# Mutating a minibinder against KaiB

The target is the circadian clock protein KaiB from Alphaproteobacteria.

Target sequence: MTDSVERPRRVLRLYVAGHNAAAQRARENRLRLLAASHAIAEIEVVDVLEQPGLAEAAGILATPTLSDETRHPPRRIVGDLSDHARVLSFLAIRSEEEKR

Starting binder sequence: MKKKIKKYEKEFFKEVRKYLKETDGLSDEEIEEILKDKDNLKFIKKGLKNSKKLLKKPGIDPDFLKFLENFYKSLEN

Structure prediction before any mutation:
């Protein structure tokens, strides 16, 4: 078996507030986004109620927020993440399996 | 002291709405849905209580720092 799969790594952050219904939906959508795109290596979850300093340093005032902080300026989506194709398009992440 | 916090809360949320609209590009409808969320409100209100400390924190996001400065400027008597 080879381990030579080479792909760009995207590490995103998901800012949530606690474990209410909106935060639970965001965590579920995180798993589905990871399943929908091989271009995403990880989505790190940050709970702003436990780590407000990270959110404030990133300029986050609202949750849920999905952020690609590898870009300058950072790209982020605030609110509902349920339309995964739209989310991936906004973050400029495309499927590797598209017609070549 | 309590009266000042309530007075300042109205002005704080005015600046929060402006920030979400101008920095995050949200519509007015999206902003209102976010502000209905009790945990999101709790996070935002915690920022008001800690706002003076945040002005002094090194490494704070420049846009967030500007947001705090605008808030305190809006409170001039």
């Amino acid at each position: 078996m080879t381990d030579s799969v080479e792909r760009p790594r995207r590490v995103l952050r998901l800012y949530v507030a606690g474990h209410n219904a909106a935060a639970q939906r965001a965590r579920e959508n995180r798993l589905r986004l990871l399943a929908a795109s091989h271009a995403i290596a990880e989505i790190e979850v940050v709970d702003v109620l436990e780590q407000p300093g990270l959110a404030e340093a990133a300029g986050i005032l609202a949750t849920p927020t999905l952020s690609d902080e590898t870009r300058h300026p950072p790209r982020r989506i605030v609110g509902d993440l349920s339309d995964h194709a739209r989310v991936l398009s906004f973050l400029a992440i495309r499927s590797e399996e598209e017609k070549r | 002291m309590k009266k000042k916090i309530k007075k300042y809360e109205k002005e704080f949320f005015k600046e929060v709405r402006k920030y979400l609209k101008e920095t995050d590009g949200l519509s007015d409808e999206e902003i209102e849905e976010i502000l209905k969320d009790k945990d999101n409100l709790k996070f935002i209100k915690k920022g008001l209580k800690n706002s003076k400390k945040l002005l002094k924190k090194p490494g704070i996001d420049p846009d967030f720092l500007k947001f705090l400065e605008n808030f305190y400027k809006s409170l001039e008597n």

All structures and outcomes described here are computed, not measured.

## 1. Positions 54 and 61

Mutating the binder's Leu54 to Tyr and Asp61 to Asn is predicted to stabilize the complex, and this design becomes the incumbent, the best so far. Leucine only rests against the target's Glu56, whereas tyrosine also hydrogen-bonds to it and reaches Gly53. In a binder loop, Asn61 turns a glancing contact into hydrogen bonds with the target backbone at Ala57 and Ala58. Either mutation could account for the gain.

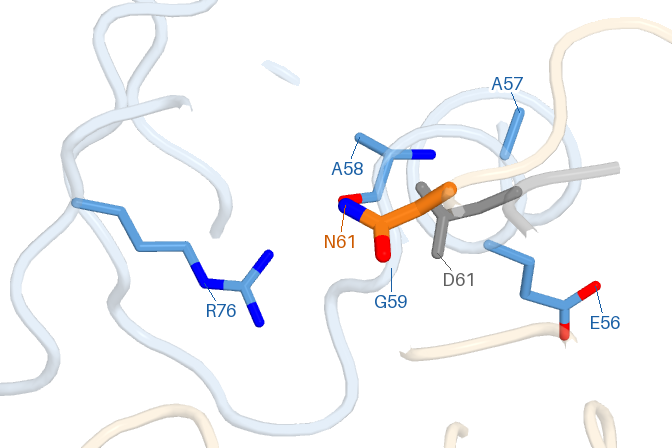
Asp61 to Asn, with the old side chain gray, the new one orange, and target residues Glu56 through Gly59 and Arg76 blue. In every panel, a dashed line is a polar contact in that particular model; only those that persist from model to model count as bonds in the text.

## 2. Position 24

With Asp24 to Met in the binder's first helix, the design ranks lower than the incumbent. Methionine lies against the target's Arg76 and Val78 but cannot reproduce the aspartate's salt bridge to the arginine. The binder's Tyr19 also loses its hydrogen bonds. Charge pairing appears more useful here than added nonpolar surface.

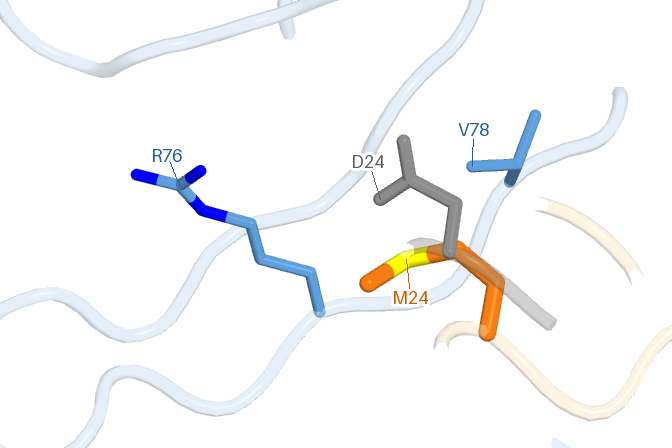
Asp24 to Met beside the target's Arg76 and Val78.

## 3. Positions 19 and 61

Combining Tyr19 to Phe with Asn61 to Trp is disfavored by the calculation. Phenylalanine still meets the target's Leu61 but lacks the hydroxyl that bonds to Arg76 and the Gly59 backbone. Tryptophan reaches the target's Pro74 and Arg76 while giving up the hydrogen bonds to Ala57 and Ala58. Both mutations remove polar contacts, so either may be responsible.

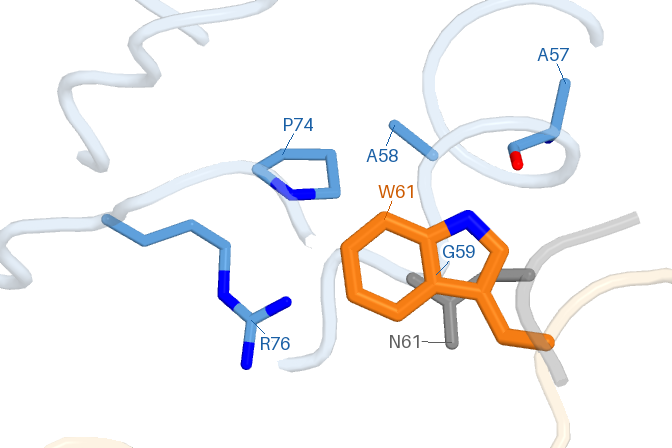
Asn61 to Trp among the target's Ala57, Ala58, Gly59, Pro74 and Arg76.

## 4. Position 54

Tyr54 to Lys leaves computed binding about level, and the incumbent stays. Lysine forms a salt bridge with the target's Glu56 in place of tyrosine's hydrogen bond, and contact with Gly53 lapses. These ways of engaging the glutamate seem roughly equivalent.

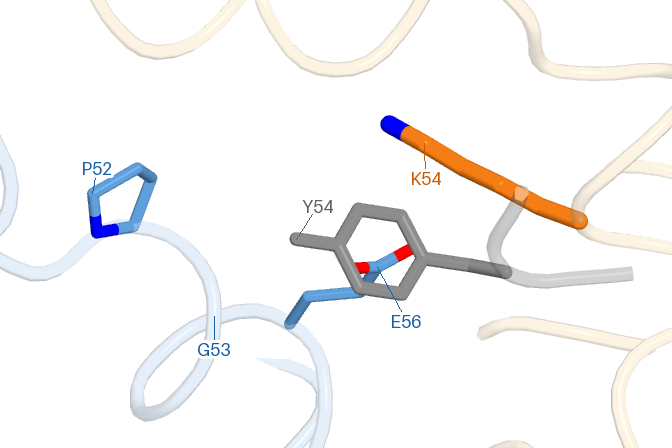
Tyr54 to Lys near the target's Pro52, Gly53 and Glu56.

## 5. Position 16

The design carrying Val16 to Ile comes out behind in the prediction. Valine touches the target's Leu61 from the first helix, but isoleucine, although larger, finds no lasting partner. The hydrogen bond from binder Tyr19 to target Gly59 also disappears, suggesting that an extra methylene can disturb how this helix sits.

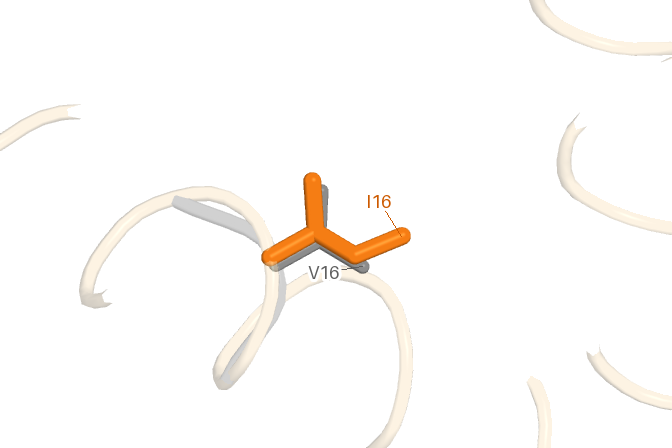
Val16 to Ile, with the old binder superimposed on the new pose and no target residue near enough to draw.

## 6. Positions 24 and 26

Computed binding goes down sharply when Asp24 to Lys accompanies Leu26 to Ile. In the incumbent, both positions touch the target's Val78, and the aspartate pairs with Arg76. The mutant cannot be placed reliably, so its contacts are unknown. Repulsion between lysine and the arginine is plausible, though the branched isoleucine may also contribute.

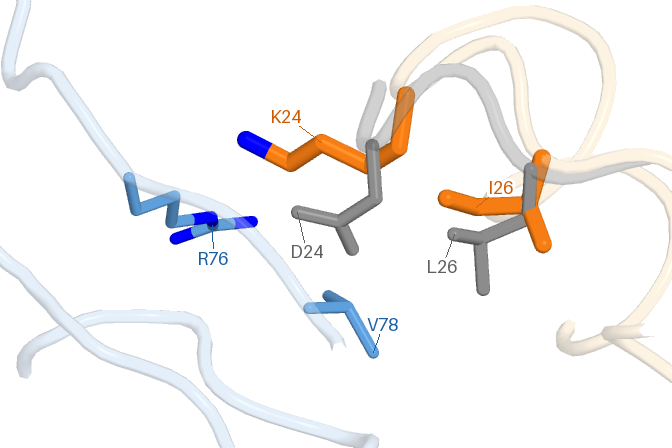
Asp24 to Lys and Leu26 to Ile, overlaid on the earlier pose beside the target's Arg76 and Val78.

## 7. Position 47

Gly47 to Ile, in the binder's third helix, ranks higher and is carried forward. Glycine offers a backbone hydrogen bond to the target's Glu56, whereas isoleucine brings a hydrophobic side chain against Leu61. Meanwhile, Glu56 loses its hydrogen bond with binder Tyr54 and gains a salt bridge with binder Lys57. Fuller burial of the target's leucine is a likely source of the gain.

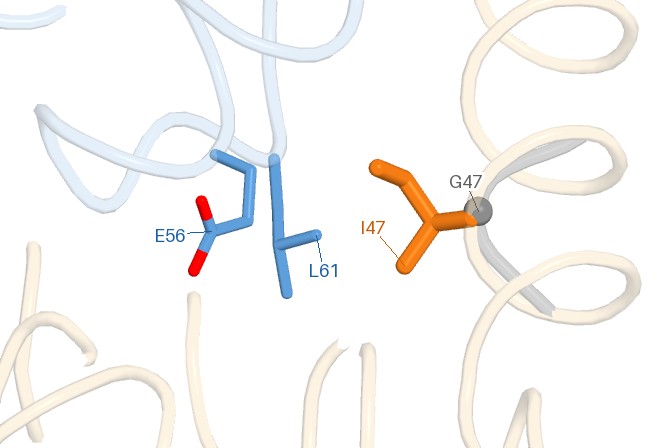
Gly47 to Ile with the target's Glu56 and Leu61.

## 8. Positions 16 and 63

Together, Val16 to Leu and Asp63 to Lys are predicted to destabilize the complex. Leucine improves contact with the target's Leu61, which valine only grazes in this incumbent. Lysine, however, forfeits the aspartate's salt bridge to the target's Arg76 and makes no stable contact of its own. That loss may outweigh the packing, although the mutations are not separated here.

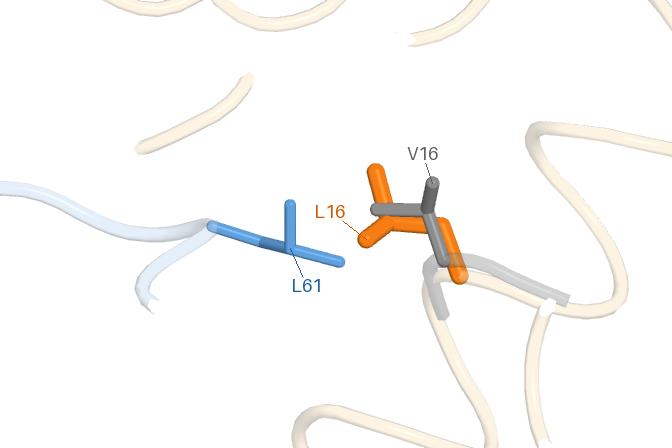
Val16 to Leu next to the target's Leu61.

## 9. Positions 39 and 40

The calculation favors Asp39 to Ser with Asn40 to His, giving a new incumbent. Serine keeps contact with the target's Ala17 but releases Leu49. Where asparagine bonds only to the target's Thr63, histidine bonds to the backbone of both Leu61 and Thr63 and lies against Ala62. Binder Ile44 also joins the packing around Leu61. Broader engagement of this target loop may explain the result, but the credit belongs to the pair.

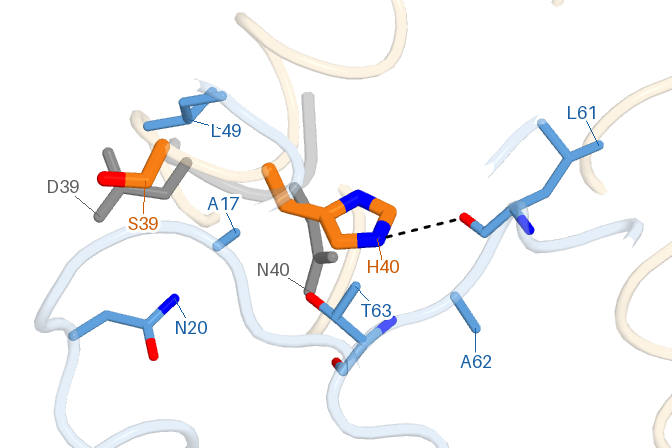
Asp39 to Ser and Asn40 to His amid the target's Ala17, Asn20, Leu49 and Leu61 through Thr63.

## 10. Position 26

Leu26 to Ala ranks far lower. From a binder loop, leucine reaches Val78 on a target strand, while alanine keeps no steady contact. So large a penalty from a lone truncation suggests that this leucine is a hydrophobic anchor, and it may support the loop's shape as well.

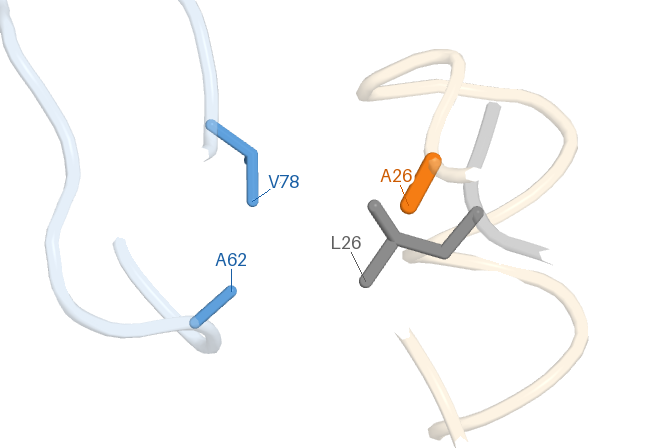
Leu26 to Ala with the target's Ala62 and Val78.

## 11. Positions 43 and 47

Pairing Phe43 to Asp with Ile47 to Leu is strongly disfavored by the calculation. The incumbent's phenylalanine nestles among the target's Val48, Ala55 and Leu61, and its isoleucine also meets Leu61. No dependable arrangement emerges for the mutant complex. Putting a carboxylate in that nonpolar patch is probably costly, but the effect of the new leucine cannot be separated out.

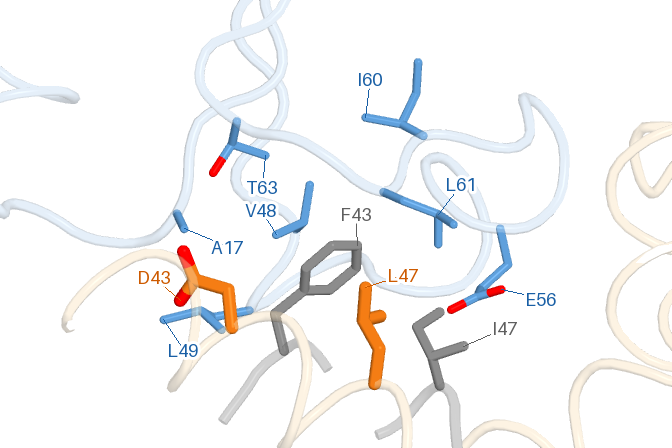
Phe43 to Asp and Ile47 to Leu, with target residues including Val48, Leu49, Ile60 and Leu61.

## 12. Positions 34 and 67

A design with Ile34 to Met and Phe67 to Met ranks about the same and is not retained. Binder Met34 sits more firmly against the target's Ala62, and Met67 preserves phenylalanine's contact with Leu61, while binder His40 loses its bond to the Thr63 backbone. Both sites seem to tolerate another nonpolar side chain, at least in combination.

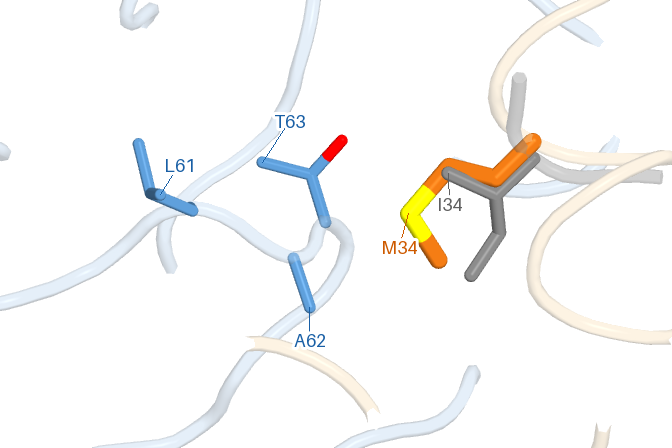
Ile34 to Met beside the target's Leu61, Ala62 and Thr63.

## 13. Positions 39 and 64

After Ser39 to Ile and Phe64 to Ser, computed binding goes down. Isoleucine adds contact with the target's Asn20, but serine only brushes Glu56 and Gly59 and misses Leu61, all of which phenylalanine covers. Binder Ile47 loses Leu61 too. Uncovering that leucine is a plausible cause, though neither mutation is tested alone.

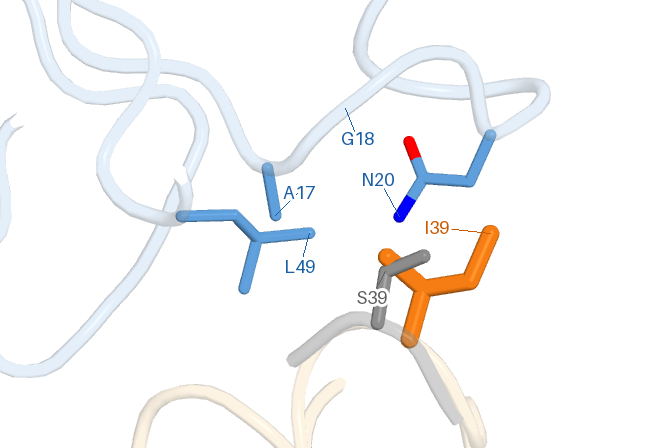
Ser39 to Ile near the target's Ala17, Gly18, Asn20 and Leu49.

## 14. Positions 40 and 54

Reverting His40 to Asn and Tyr54 to Leu makes little difference to the prediction, so the incumbent stands. Asparagine now bonds to the target backbone at Leu61 and Thr63, as histidine does, and leucine maintains contact with Glu56. Unless opposing effects cancel, neither histidine nor tyrosine seems essential in this setting.

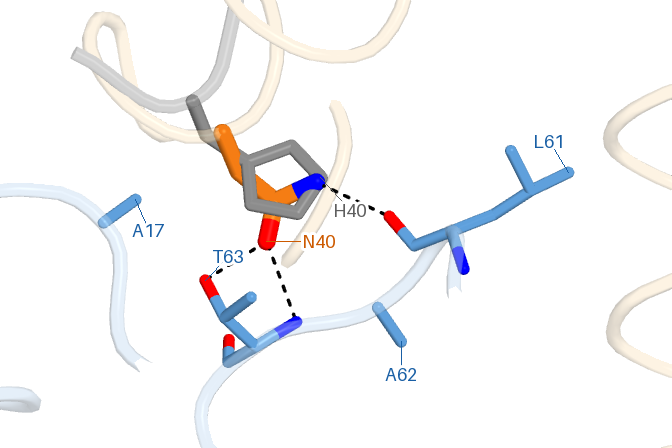
His40 to Asn with the target's Ala17 and Leu61 through Thr63.

## 15. Position 64

Phe64 to Met, in the binder's fourth helix, comes out ahead in the prediction and is kept. Methionine touches the same target residues as phenylalanine: Glu56, Gly59 and Leu61. Binder Asn61 gains some packing against Ala57, but the contacts otherwise do little to explain the gain. A flexible chain may simply fit better than a rigid ring.

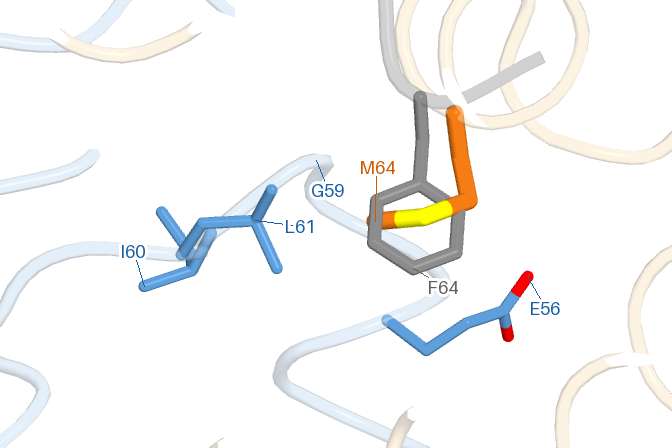
Phe64 to Met beside the target's Glu56, Gly59, Ile60 and Leu61.

## 16. Positions 42 and 61

Lys42 to Phe with Asn61 to Gly is predicted to destabilize the complex greatly. Phenylalanine scarcely reaches the target's Leu49, against which lysine rests, and glycine loses the asparagine's hydrogen bond to the Ala57 backbone. The binder's Lys46 and Ile47 also part from target Leu49 and Leu61, respectively. Glycine may loosen the binder loop, but either mutation could drive the decline.

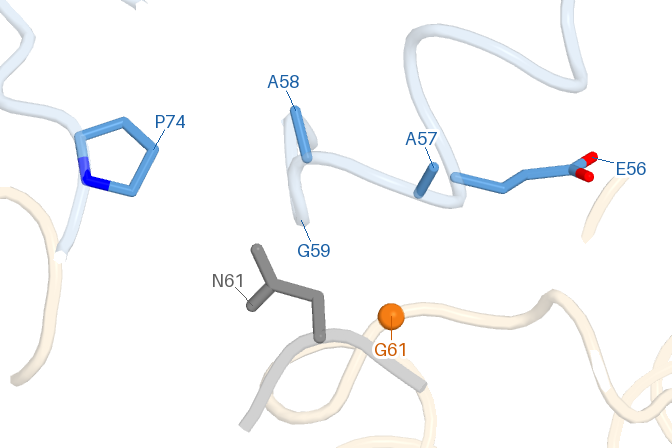
Asn61 to Gly near the target's Glu56 through Gly59 and Pro74.

## What KaiB asks of a binder

Design 15 is the best overall, ranking far above the start with a confidently predicted interface. It carries Asp39 to Ser, Asn40 to His, Gly47 to Ile, Leu54 to Tyr, Asp61 to Asn and Phe64 to Met.

Final sequence: MKKKIKKYEKEFFKEVRKYLKETDGLSDEEIEEILKDKSHLKFIKKILKNSKKYLKKPGINPDMLKFLENFYKSLEN

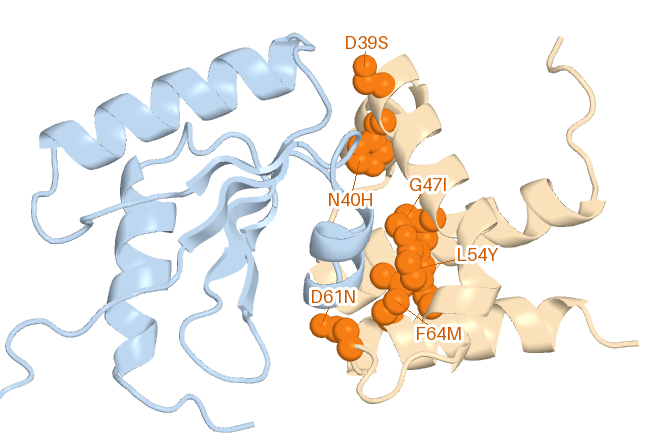
The whole final complex, with the target pale blue, the binder pale orange and side chains that differ from the start as orange spheres.

The predictions favor a nonpolar enclosure around the target's Leu61, built from binder Tyr19, Leu20, Phe43, Ile44, Ile47, Met64 and Phe67. Isoleucine at 47 and methionine at 64 each help as lone mutations. A separate hydrophobic contact, with the target's Val78, favors leucine far over alanine at binder position 26.

Around this core, the calculation prefers matched polar groups. Binder Asp24 and Asp63 pair with the target's Arg76, while Tyr19, Asn61 and either histidine or asparagine at 40 hydrogen-bond to the target backbone between Ala57 and Thr63. Binder position 54 appears permissive, and positions 34 and 67 jointly accept methionine.

Lone mutations argue against replacing the binder's Asp24 with a nonpolar residue, truncating Leu26 or putting isoleucine at 16. With less certainty, paired mutations argue against lysine facing the target's Arg76, a charge at binder position 43, a small polar residue at 64, and removal of the hydrogen-bonding groups at 19 and 61.